Designing an antibody Fv against a cation transporter dimerization domain

A phenylalanine on a short helix, with a lysine and an aspartate close by, is the most distinctive residue of this site. It belongs to the target, a cation transporter dimerization domain-containing protein from Bacillaceae, of which the sequence here may be a single domain. Every structure and effect described is a prediction, and nothing comes from a binding measurement.

Target sequence: YKDIIFANEGVKGLKDIRRRNYGNNEVIDVVILVDANLEITEAHDVASVVEKKMVEEQGVYEVHVHVEPKEA

Starting Fv: VH: QVQLVQSGAEVKKPGSSVKVSCKASGGISNNYRISWVRQAPGQGLEWMGGIVLSYDYANYAQKFQGRVTITADESSAYMELSSLRSEDTAVYYCATGYGDKPLSGFAYWGQGTLVTVSS VL: DIQMTQSPSTLSASVGDRVTITCRASQNVLYYLAWYQQKPGKAPNLLIYKASNLQTGVPSRFSGSGSGTEFTLTISSLQPDDLATYYCQQLVWGSTFGQGTKVEVK

This is the structural model for those sequences.
């Protein structure tokens, strides 16, 4: 899943990834790092693309992508 | 301003490997993603993959998965292409965007490295 | 991988003509699309980023439009210096370049 996360050019690092189970459903929480100067709408777009691609490629129930700034 | 300087041209035999370097200087930070793009003679641009300079994980185009390895240190990126064939003859570029304008395409390009694969 | 298809593959136009190049993505790339100009023997030069933003130093006769899956690069009044090959590039999923459009000036 690192291949999927880093496929978006806006992803500048991976801080944390955790897998949790809620009954039969697997939920993945990901904390990605983006450029500190990225506008909020662009950070949301990066997170949304990563979420969508992880669900499509990994077949998990839900992915929550959280965004934090990466300092230069 | 970012400057990307690549290693010199190479002539290789089929079946061998090549490693091209790209040294970044001039205002670069650990947020920069260095990408590798090649162009065969008379052909278009082909993205091969990329790596964030401070992060030891590269991503690759599907076509090159398994043959290309991209690595980095603090200021340089390296691209190694294995099992070379004649169709790998191309100019290989490293490129990056603005650190403060992500998702804005590649504003900085290296000078290119010609790799010729012939018997 | 997302496929990027440019049209036309080549075009020839006179100085002063309005030139339009199109780029179609196989999947939604939002507005994260760039355009490049490449002259023979040189690295590509960024013209347009995020579909419609003109890169610093690029003449105002260049403009970009579109979103989602269809994008257009326009040269409002073709100049002799615009002899080049033009590429689009998506930056949403990995990166993919279009196959290029060669522009010849008569």
């Amino acid at each position: 899943y690192k291949d999927i996360i880093f496929a978006n050019e806006g992803v500048k690092g991976l801080k944390d990834i955790r897998r949790r189970n809620y009954g039969n459903n697997e939920v993945i929480d990901v904390v990605i790092l983006v450029d500190a100067n990225l506008e909020i709408t662009e950070a949301h777009d990066v997170a949304s693309v990563v979420e969508k691609k992880m669900v499509e490629e990994q077949g998990v129930y839900e992915v929550h992508v959280h965004v934090e700034p990466k300092e230069a | 301003q970012v400057q990307l300087v690549q290693s010199g041209a190479e002539v290789k035999k089929p079946g061998s490997s090549v490693k091209v370097s790209c040294k970044a200087s001039g205002g670069i930070s650990n947020n920069y993603r260095i990408s590798w793009v090649r162009q065969a003679p008379g052909q278009g641009l082909e993205w091969m993959g990329g790596i964030v300079l401070s992060y030891d994980y590269a991503n690759y185009a599907q076509k090159f998965q398994g043959r290309v390895t991209i690595t980095a240190d603090e200021s340089s990126a390296y691209m190694e292409l294995s099992s070379l064939r004649s169709e790998d003859t191309a100019v290989y570029y490293c490129a990056t965007g603005y650190g403060d304008k992500p998702l804005s395409g590649f504003a900085y390009w290296g000078q290119g490295t010609l790799v010729t694969v012939s018997s | 991988d997302i496929q990027m298809t440019q049209s036309p593959s080549t075009l020839s136009a006179s100085v002063g003509d309005r030139v339009t190049i199109t780029c179609r993505a196989s999947q939604n790339v939002l507005y994260y699309l760039a355009w490049y100009q490449q002259k023979p023997g040189k690295a590509p030069n960024l013209l347009i980023y995020k579909a419609s933003n003109l890169q610093t130093g690029v003449p105002s006769r260049f403009s970009g439009s579109g979103s989602g899956t269809e994008f257009t690069l326009t040269i409002s009044s073709l100049q002799p210096d615009d002899l080049a090959t033009y590429y689009c590039q998506q930056l949403v999923w990995g990166s993919t370049f279009g196959q290029g459009t060669k522009v010849e000036v008569k």

Binder residues carry H: for the heavy chain or L: for the light chain, and target residues have no prefix. Numbering is sequential along each chain and follows no antibody scheme. Each step is compared with the reference, the best design so far, which begins as the starting Fv.

Step 1 is H:Leu103Thr in CDR-H3, where the leucine lies against Glu9 and Gly10 in a target loop. Predicted binding is reduced. The variant cannot be placed reliably on the target, so its contacts are unknown, but the shorter, more polar threonine probably covers this loop less well.

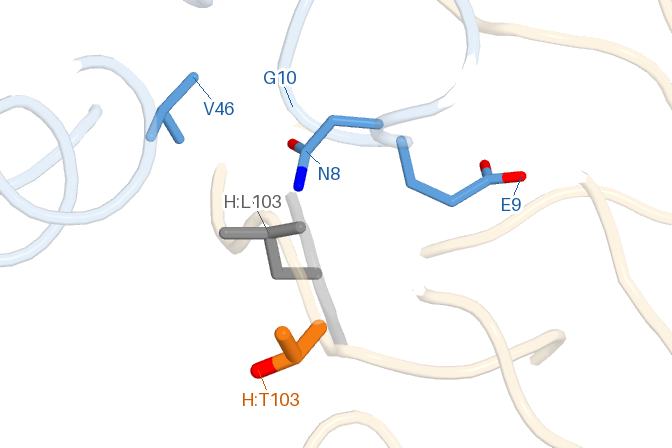
H:Leu103Thr, with the old side chain gray, the new one orange, and target Asn8, Glu9, Gly10 and Val46 blue. Here and below, any dashes link polar atoms that lie close in one sampled model; the discussion ignores those that don't recur across predictions.

Step 2, H:Tyr55Phe, takes the hydroxyl off a CDR-H2 ring that touches Phe6 and Gly13. Predicted binding is essentially unchanged, and the reference stays. The phenylalanine still meets Phe6 but no longer Gly13, which suggests that the hydroxyl and that second contact add little.

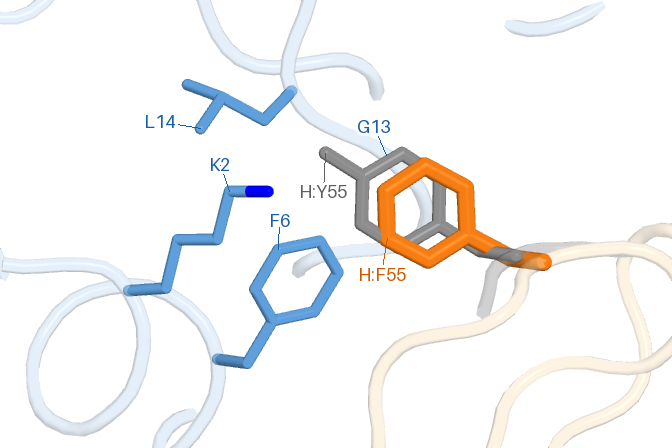
H:Tyr55Phe beside target Lys2, Phe6, Gly13 and Leu14.

Step 3 combines H:Tyr57Gly, H:Leu103Ile, L:Lys50Glu and L:Trp93Leu. H:Tyr57 in CDR-H2 covers Lys2, Asp3 and Phe6 and hydrogen bonds to Asp3, while H:Leu103 rests on Glu9 and Gly10. L:Lys50 in CDR-L2 forms a salt bridge with Glu42, and L:Trp93 in CDR-L3 contacts Ile4, Ala7 and Lys53. The result is a predicted loss, with no dependable model of the complex. Removing aromatic surface and facing Glu42 with another acid are both plausible costs, though no single replacement can be blamed.

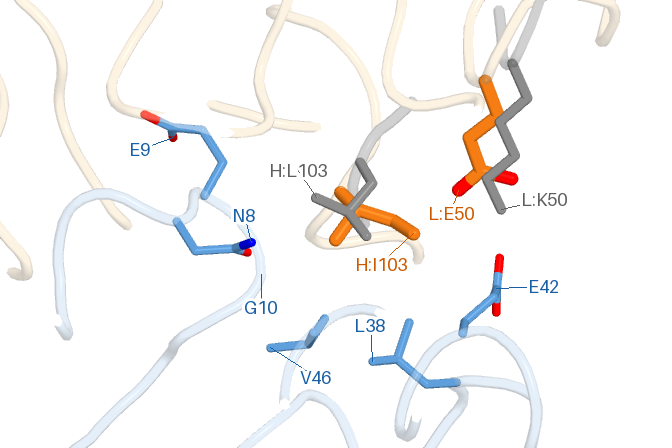
H:Leu103Ile and L:Lys50Glu, with target residues including Glu9, Gly10 and Glu42.

Step 4 makes H:Ala58Arg in CDR-H2, at an alanine that only grazes Asp3. The modelled interaction gets weaker. The binding geometry is uncertain, and the contacts offer no explanation. A nearby acid is evidently not enough to make an arginine useful.

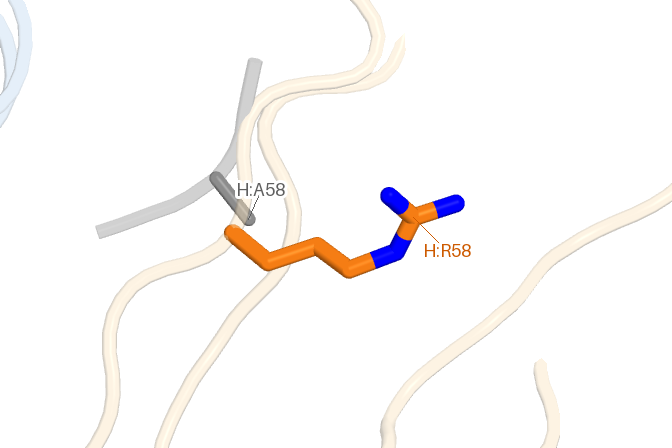
H:Ala58Arg, with no target residue near enough to draw.

Step 5 pairs H:Asn31Tyr with L:Leu91Asn. The CDR-H1 asparagine hydrogen bonds to Asp35 and the Lys70 backbone, leans on Lys70, and bonds to Lys12 through its own backbone. The CDR-L3 leucine just brushes Asn8 and Glu9. Together the replacements reduce predicted binding, and no clear pose emerges. A bulky ring may not fit the asparagine's polar network, although the light chain change could also contribute.

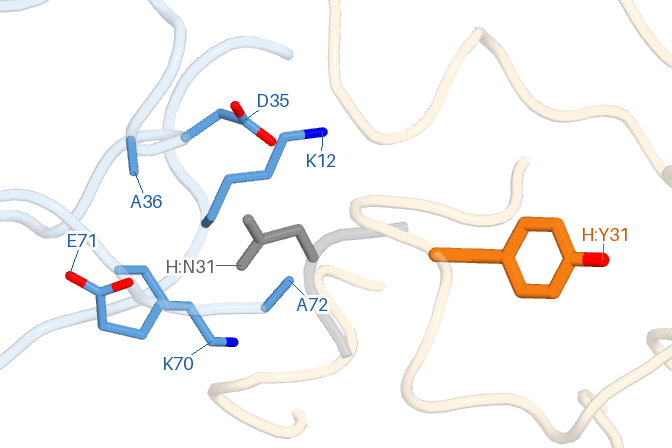
H:Asn31Tyr laid onto the earlier design's pose, near target Lys12, Asp35 and Lys70.

Step 6 changes CDR-L3 with L:Leu91Asp and L:Gly94Tyr. The leucine sits at the fringe of Asn8 and Glu9, and the glycine shares a backbone hydrogen bond with Ala7. This gives a predicted loss and leaves the new contacts unresolved. The aspartate might be repelled by Glu9, or the tyrosine might crowd the helix at Ala7.

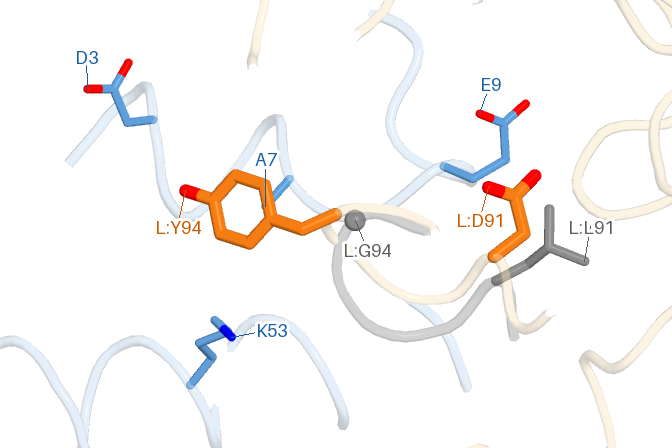
L:Gly94Tyr and L:Leu91Asp with target Asp3, Ala7, Glu9 and Lys53.

Step 7 is H:Asn31Ile alone, at the asparagine that bonds to Lys12, Asp35 and Lys70. The modelled interaction weakens, and the Fv has no trustworthy placement. Isoleucine cannot make side chain hydrogen bonds, and its branching next to the backbone may also sit badly in this version of the loop.

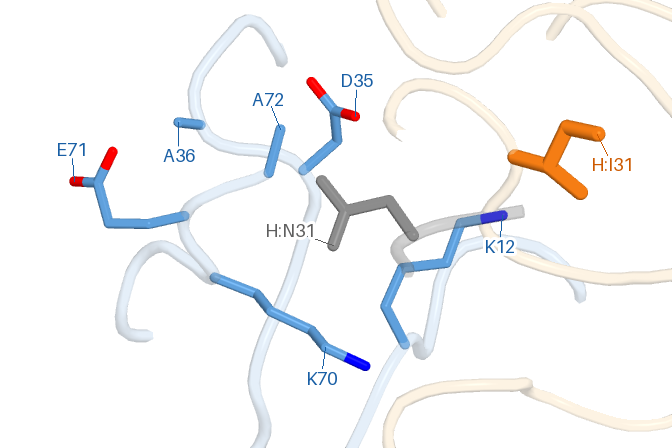
H:Asn31Ile laid onto the earlier design's pose, beside target Lys12, Asp35 and Lys70.

Step 8, H:Tyr55Glu, puts an acid in place of the ring touching Phe6 and Gly13. Predicted binding is improved, and this variant becomes the reference. The glutamate forms a salt bridge with Lys70. Since phenylalanine made no difference here, the likely lesson is that a carboxylate suits this lysine-bearing part of the target better than an aromatic ring does.

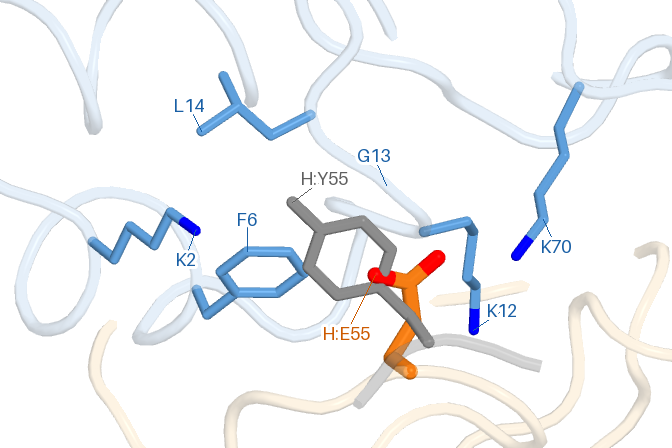
H:Tyr55Glu among target residues including Phe6, Lys12, Gly13 and Lys70.

Step 9 is H:Tyr57Phe, at the tyrosine that lies across Lys2, Asp3 and Phe6 and hydrogen bonds to Asp3. The modelled interaction holds about level, so the tyrosine is kept. Phenylalanine preserves the packing without the hydrogen bond, and elsewhere L:Leu91 settles against Glu9. The ring appears to matter more than its hydroxyl.

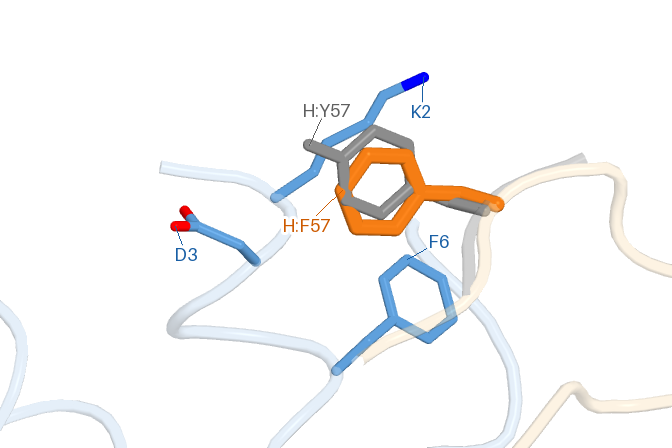
H:Tyr57Phe with target Lys2, Asp3 and Phe6.

Step 10 makes H:Asn59Glu in CDR-H2, where the asparagine contacts Phe6 and Ala7. A predicted loss follows, without a pose firm enough to read. One possibility is that a negative charge is poorly tolerated against these nonpolar residues, with Asp3 on the same helix.

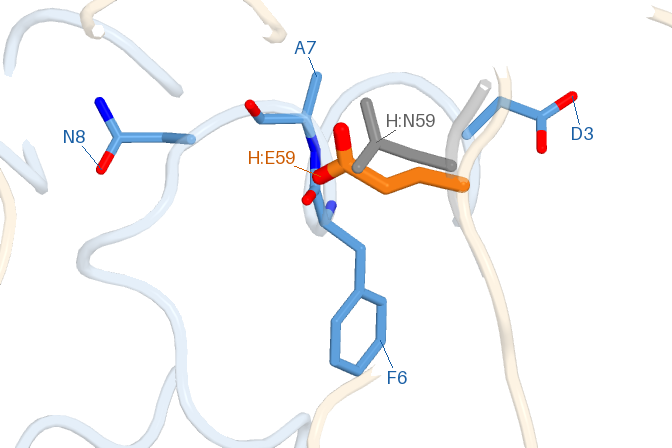
H:Asn59Glu near target Asp3, Phe6, Ala7 and Asn8.

Step 11 brings together H:Asn30Gln, H:Val52Trp, H:Asp100Thr and L:Trp93Glu. H:Asn30 touches Lys70 and bonds to it through its own backbone, H:Val52 meets Lys12, and H:Asp100 hardly reaches Asp35 and Asn37. L:Trp93 covers Ile4, Ala7 and Lys53. Predicted binding is reduced.

Afterwards H:Gln30 and H:Thr100 have no stable contact, while H:Trp52 still meets Lys12. L:Glu93 forms a salt bridge with Lys53 but comes close to the target's Glu57. H:Arg33 trades its packing against Glu9 for a salt bridge and loses its bond to the Asn8 backbone, and H:Asn31 lets go of Asp35. The new charge pairs apparently fail to repay the lost packing and hydrogen bonds.

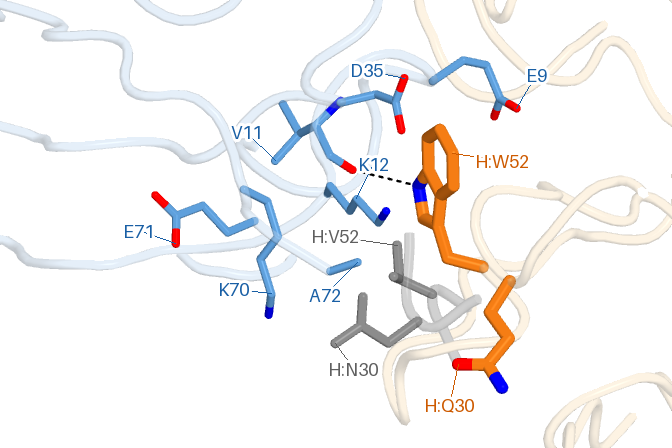
H:Val52Trp and H:Asn30Gln, with target residues including Lys12, Asp35 and Lys70.

Step 12 pairs L:Tyr31Lys with L:Trp93Phe. The CDR-L1 tyrosine makes only glancing contact with Thr41, Glu42 and Asp45, and the tryptophan lies on Ile4, Ala7 and Lys53. The predicted gain is large, and both replacements enter the reference.

L:Lys31 now lies against Glu42 and forms a salt bridge with it, while L:Phe93 keeps the tryptophan's partners. H:Glu55 picks up Gly13, although H:Asn31 loses its bond to Asp35 and H:Asn59 leaves Ala7. A positive charge facing an acidic helix is an appealing explanation, but the smaller ring may also fit better, and neither change is tested alone.

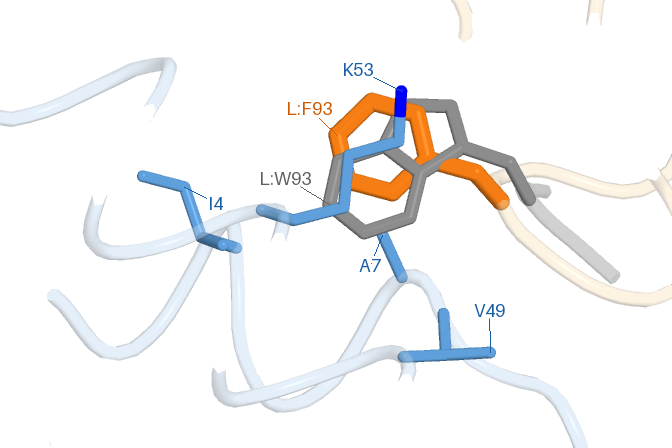
L:Trp93Phe with target Ile4, Ala7, Val49 and Lys53.

Step 13 combines H:Ser54Thr and L:Tyr32Asn. The CDR-H2 serine hydrogen bonds to Lys70, and the CDR-L1 tyrosine rests on Glu42 and Asp45 and hydrogen bonds to the latter. The modelled interaction gets much weaker. H:Thr54 stays engaged, touching Lys70 and bonding to the Lys12 backbone, but L:Asn32 makes no lasting contact. H:Leu103 also comes away from Glu9 and Gly10, and L:Lys31 loses its packing against Glu42. This pattern suggests that the tyrosine supports its neighbours, though a cost from the threonine cannot be excluded.

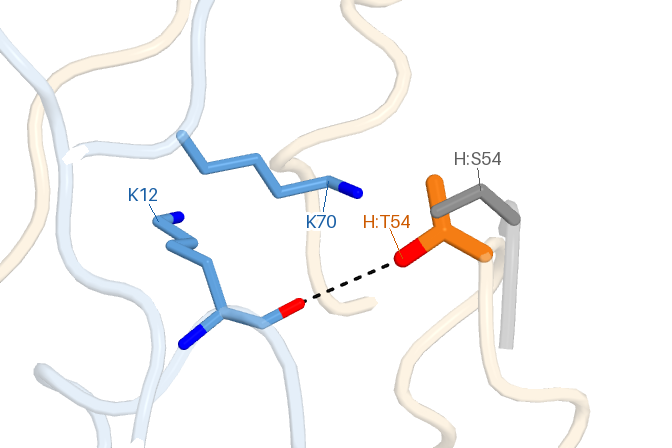
H:Ser54Thr beside target Lys12 and Lys70.

Step 14 makes H:Asn31Leu, H:Tyr32Asn, H:Tyr98Glu and L:Gly94Leu. By now H:Asn31 only leans on Lys70, neither tyrosine consistently touches the target, and L:Gly94 has its backbone bond to Ala7. Predicted binding is improved, and all four are carried forward.

L:Leu94 keeps the backbone bond and adds packing on Ala7, and H:Asn32 meets Lys12, while H:Leu31 and H:Glu98 have no steady partner. H:Glu55 and H:Asn59 gain hydrogen bonds to the backbones of Leu14 and Asp3 respectively, and H:Ser54 loses its bond to Lys70. The added packing and backbone bonds may explain the gain, but the credit belongs to the set. H:Asn31 may be easier to replace than in step 7 because its hydrogen bonds are already gone.

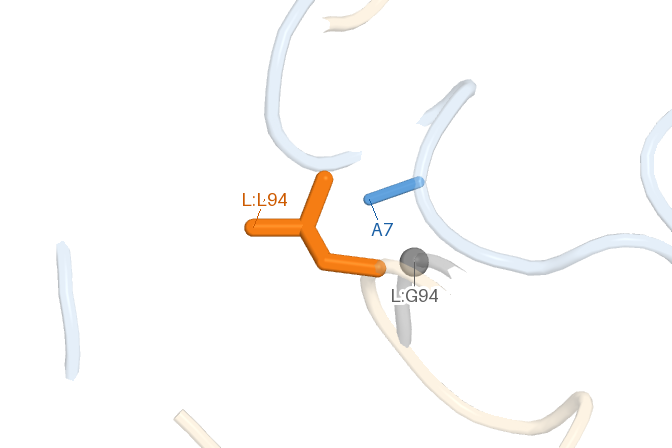
L:Gly94Leu next to target Ala7.

Step 15 is H:Glu55Asp with L:Leu91Thr. In this reference the glutamate no longer pairs with Lys70, and instead touches Phe6 and Gly13 and bonds to the Leu14 backbone. The leucine rests on Glu9 and shares a backbone hydrogen bond with it. The outcome is a predicted loss. H:Asp55 keeps the same partners, whereas L:Thr91 keeps the packing without the bond, and L:Tyr32 slips off Glu42. The visible losses are on the light chain, although the shorter acid could play a part.

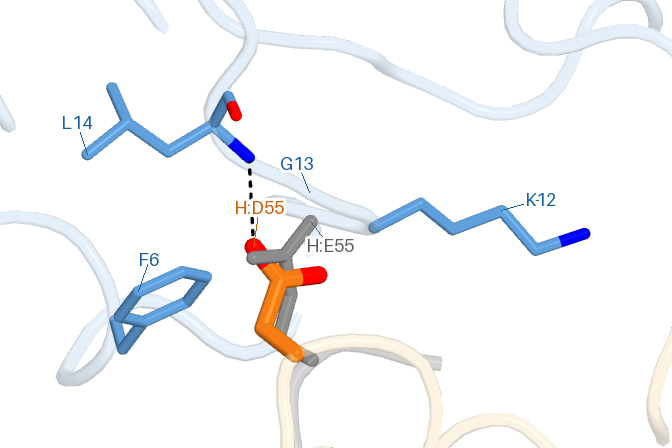
H:Glu55Asp with target Phe6, Lys12, Gly13 and Leu14.

Step 16, L:Leu30Tyr, enlarges a CDR-L1 residue that touches Asp45. There is no clear predicted gain or loss, and the leucine stays. Tyrosine reaches Val49 as well as Asp45, so a wider footprint does not necessarily help.

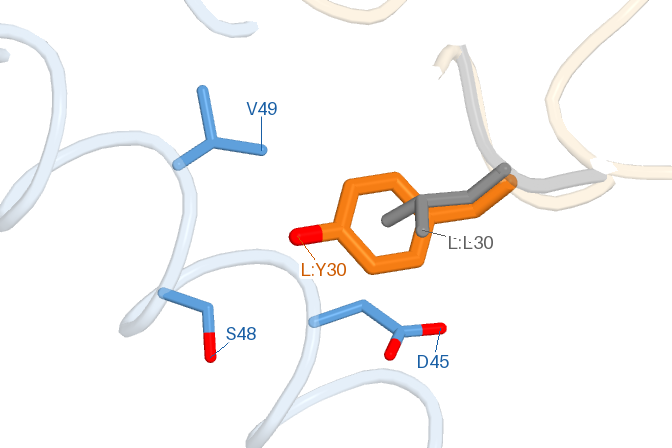
L:Leu30Tyr near target Asp45, Ser48 and Val49.

Step 17 is H:Asp100Glu in CDR-H3, at an acid on the margin of Asp35 and Asn37. Predicted binding stays about the same, and the reference stands. The glutamate only skims Asn37, while H:Pro102 gains contact with that residue. The position seems too peripheral for the extra length to matter.

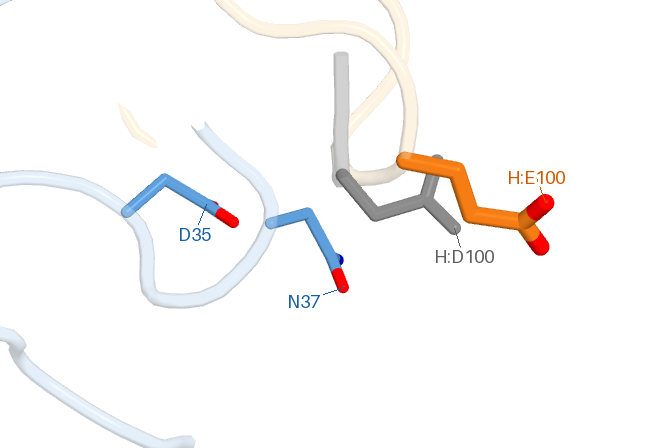
H:Asp100Glu with target Asp35 and Asn37.

Step 18 makes L:Tyr32Trp, replacing the ring that lies on Glu42 and Asp45 and hydrogen bonds to Asp45. The modelled interaction gets weaker. Tryptophan contacts Asp45, Val46 and Val49 but makes no such bond, and L:Lys31 loses both its packing and its salt bridge with Glu42. H:Arg33 gains a salt bridge with Glu9, which evidently does not compensate. The larger ring probably upsets the polar arrangement along this helix.

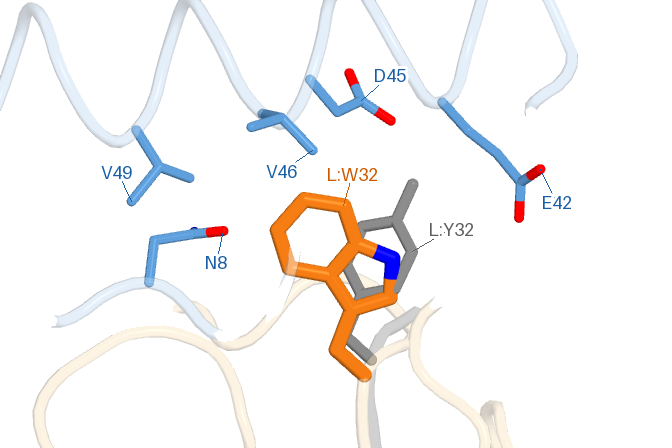
L:Tyr32Trp among target Asn8, Glu42, Asp45, Val46 and Val49.

The best design overall is the one from step 14, a large predicted gain over the start with a confidently modelled interface. It carries H:Asn31Leu, H:Tyr32Asn, H:Tyr55Glu, H:Tyr98Glu, L:Tyr31Lys, L:Trp93Phe and L:Gly94Leu.

Final Fv: VH: QVQLVQSGAEVKKPGSSVKVSCKASGGISNLNRISWVRQAPGQGLEWMGGIVLSEDYANYAQKFQGRVTITADESSAYMELSSLRSEDTAVYYCATGEGDKPLSGFAYWGQGTLVTVSS VL: DIQMTQSPSTLSASVGDRVTITCRASQNVLKYLAWYQQKPGKAPNLLIYKASNLQTGVPSRFSGSGSGTEFTLTISSLQPDDLATYYCQQLVFLSTFGQGTKVEVK

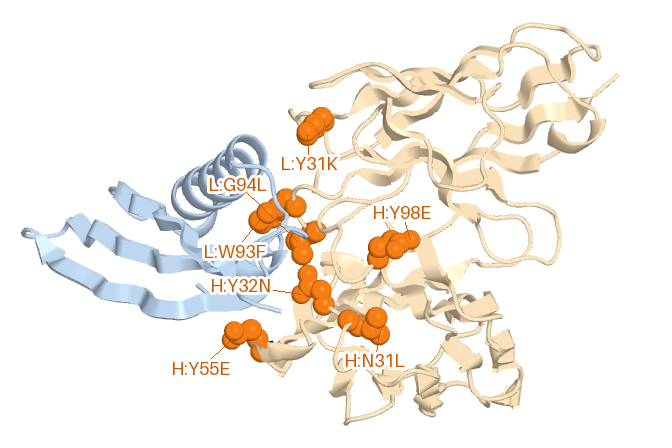
The whole final complex, with the target pale blue, the binder pale orange and side chains that differ from the start as orange spheres.

Along the acidic helix bearing Glu42 and Asp45, the predictions favor lysines at L:31 and L:50 and a tyrosine at L:32 that both packs and hydrogen bonds. Around the Phe6 helix they favor aromatic rings, with tyrosine or phenylalanine at H:57 and phenylalanine at L:93, plus a neutral H:Asn59 and a leucine at L:94 that keeps the backbone bond to Ala7. The support for L:Lys31, L:Phe93 and L:Leu94 comes from combined replacements. Glutamate at H:55 is the one predicted gain shown in isolation.

The target loop from Asn8 to Val11 is held by H:Leu103, L:Leu91, L:Val92 and H:Arg33. The predictions favor keeping both leucines, while the valine and the arginine, which hydrogen bonds to the target backbone, are never varied. They argue against arginine at H:58, glutamate at H:59, threonine at H:103 and tryptophan at L:32, and more generally against adding a salt bridge at the expense of the packing and hydrogen bonds around it.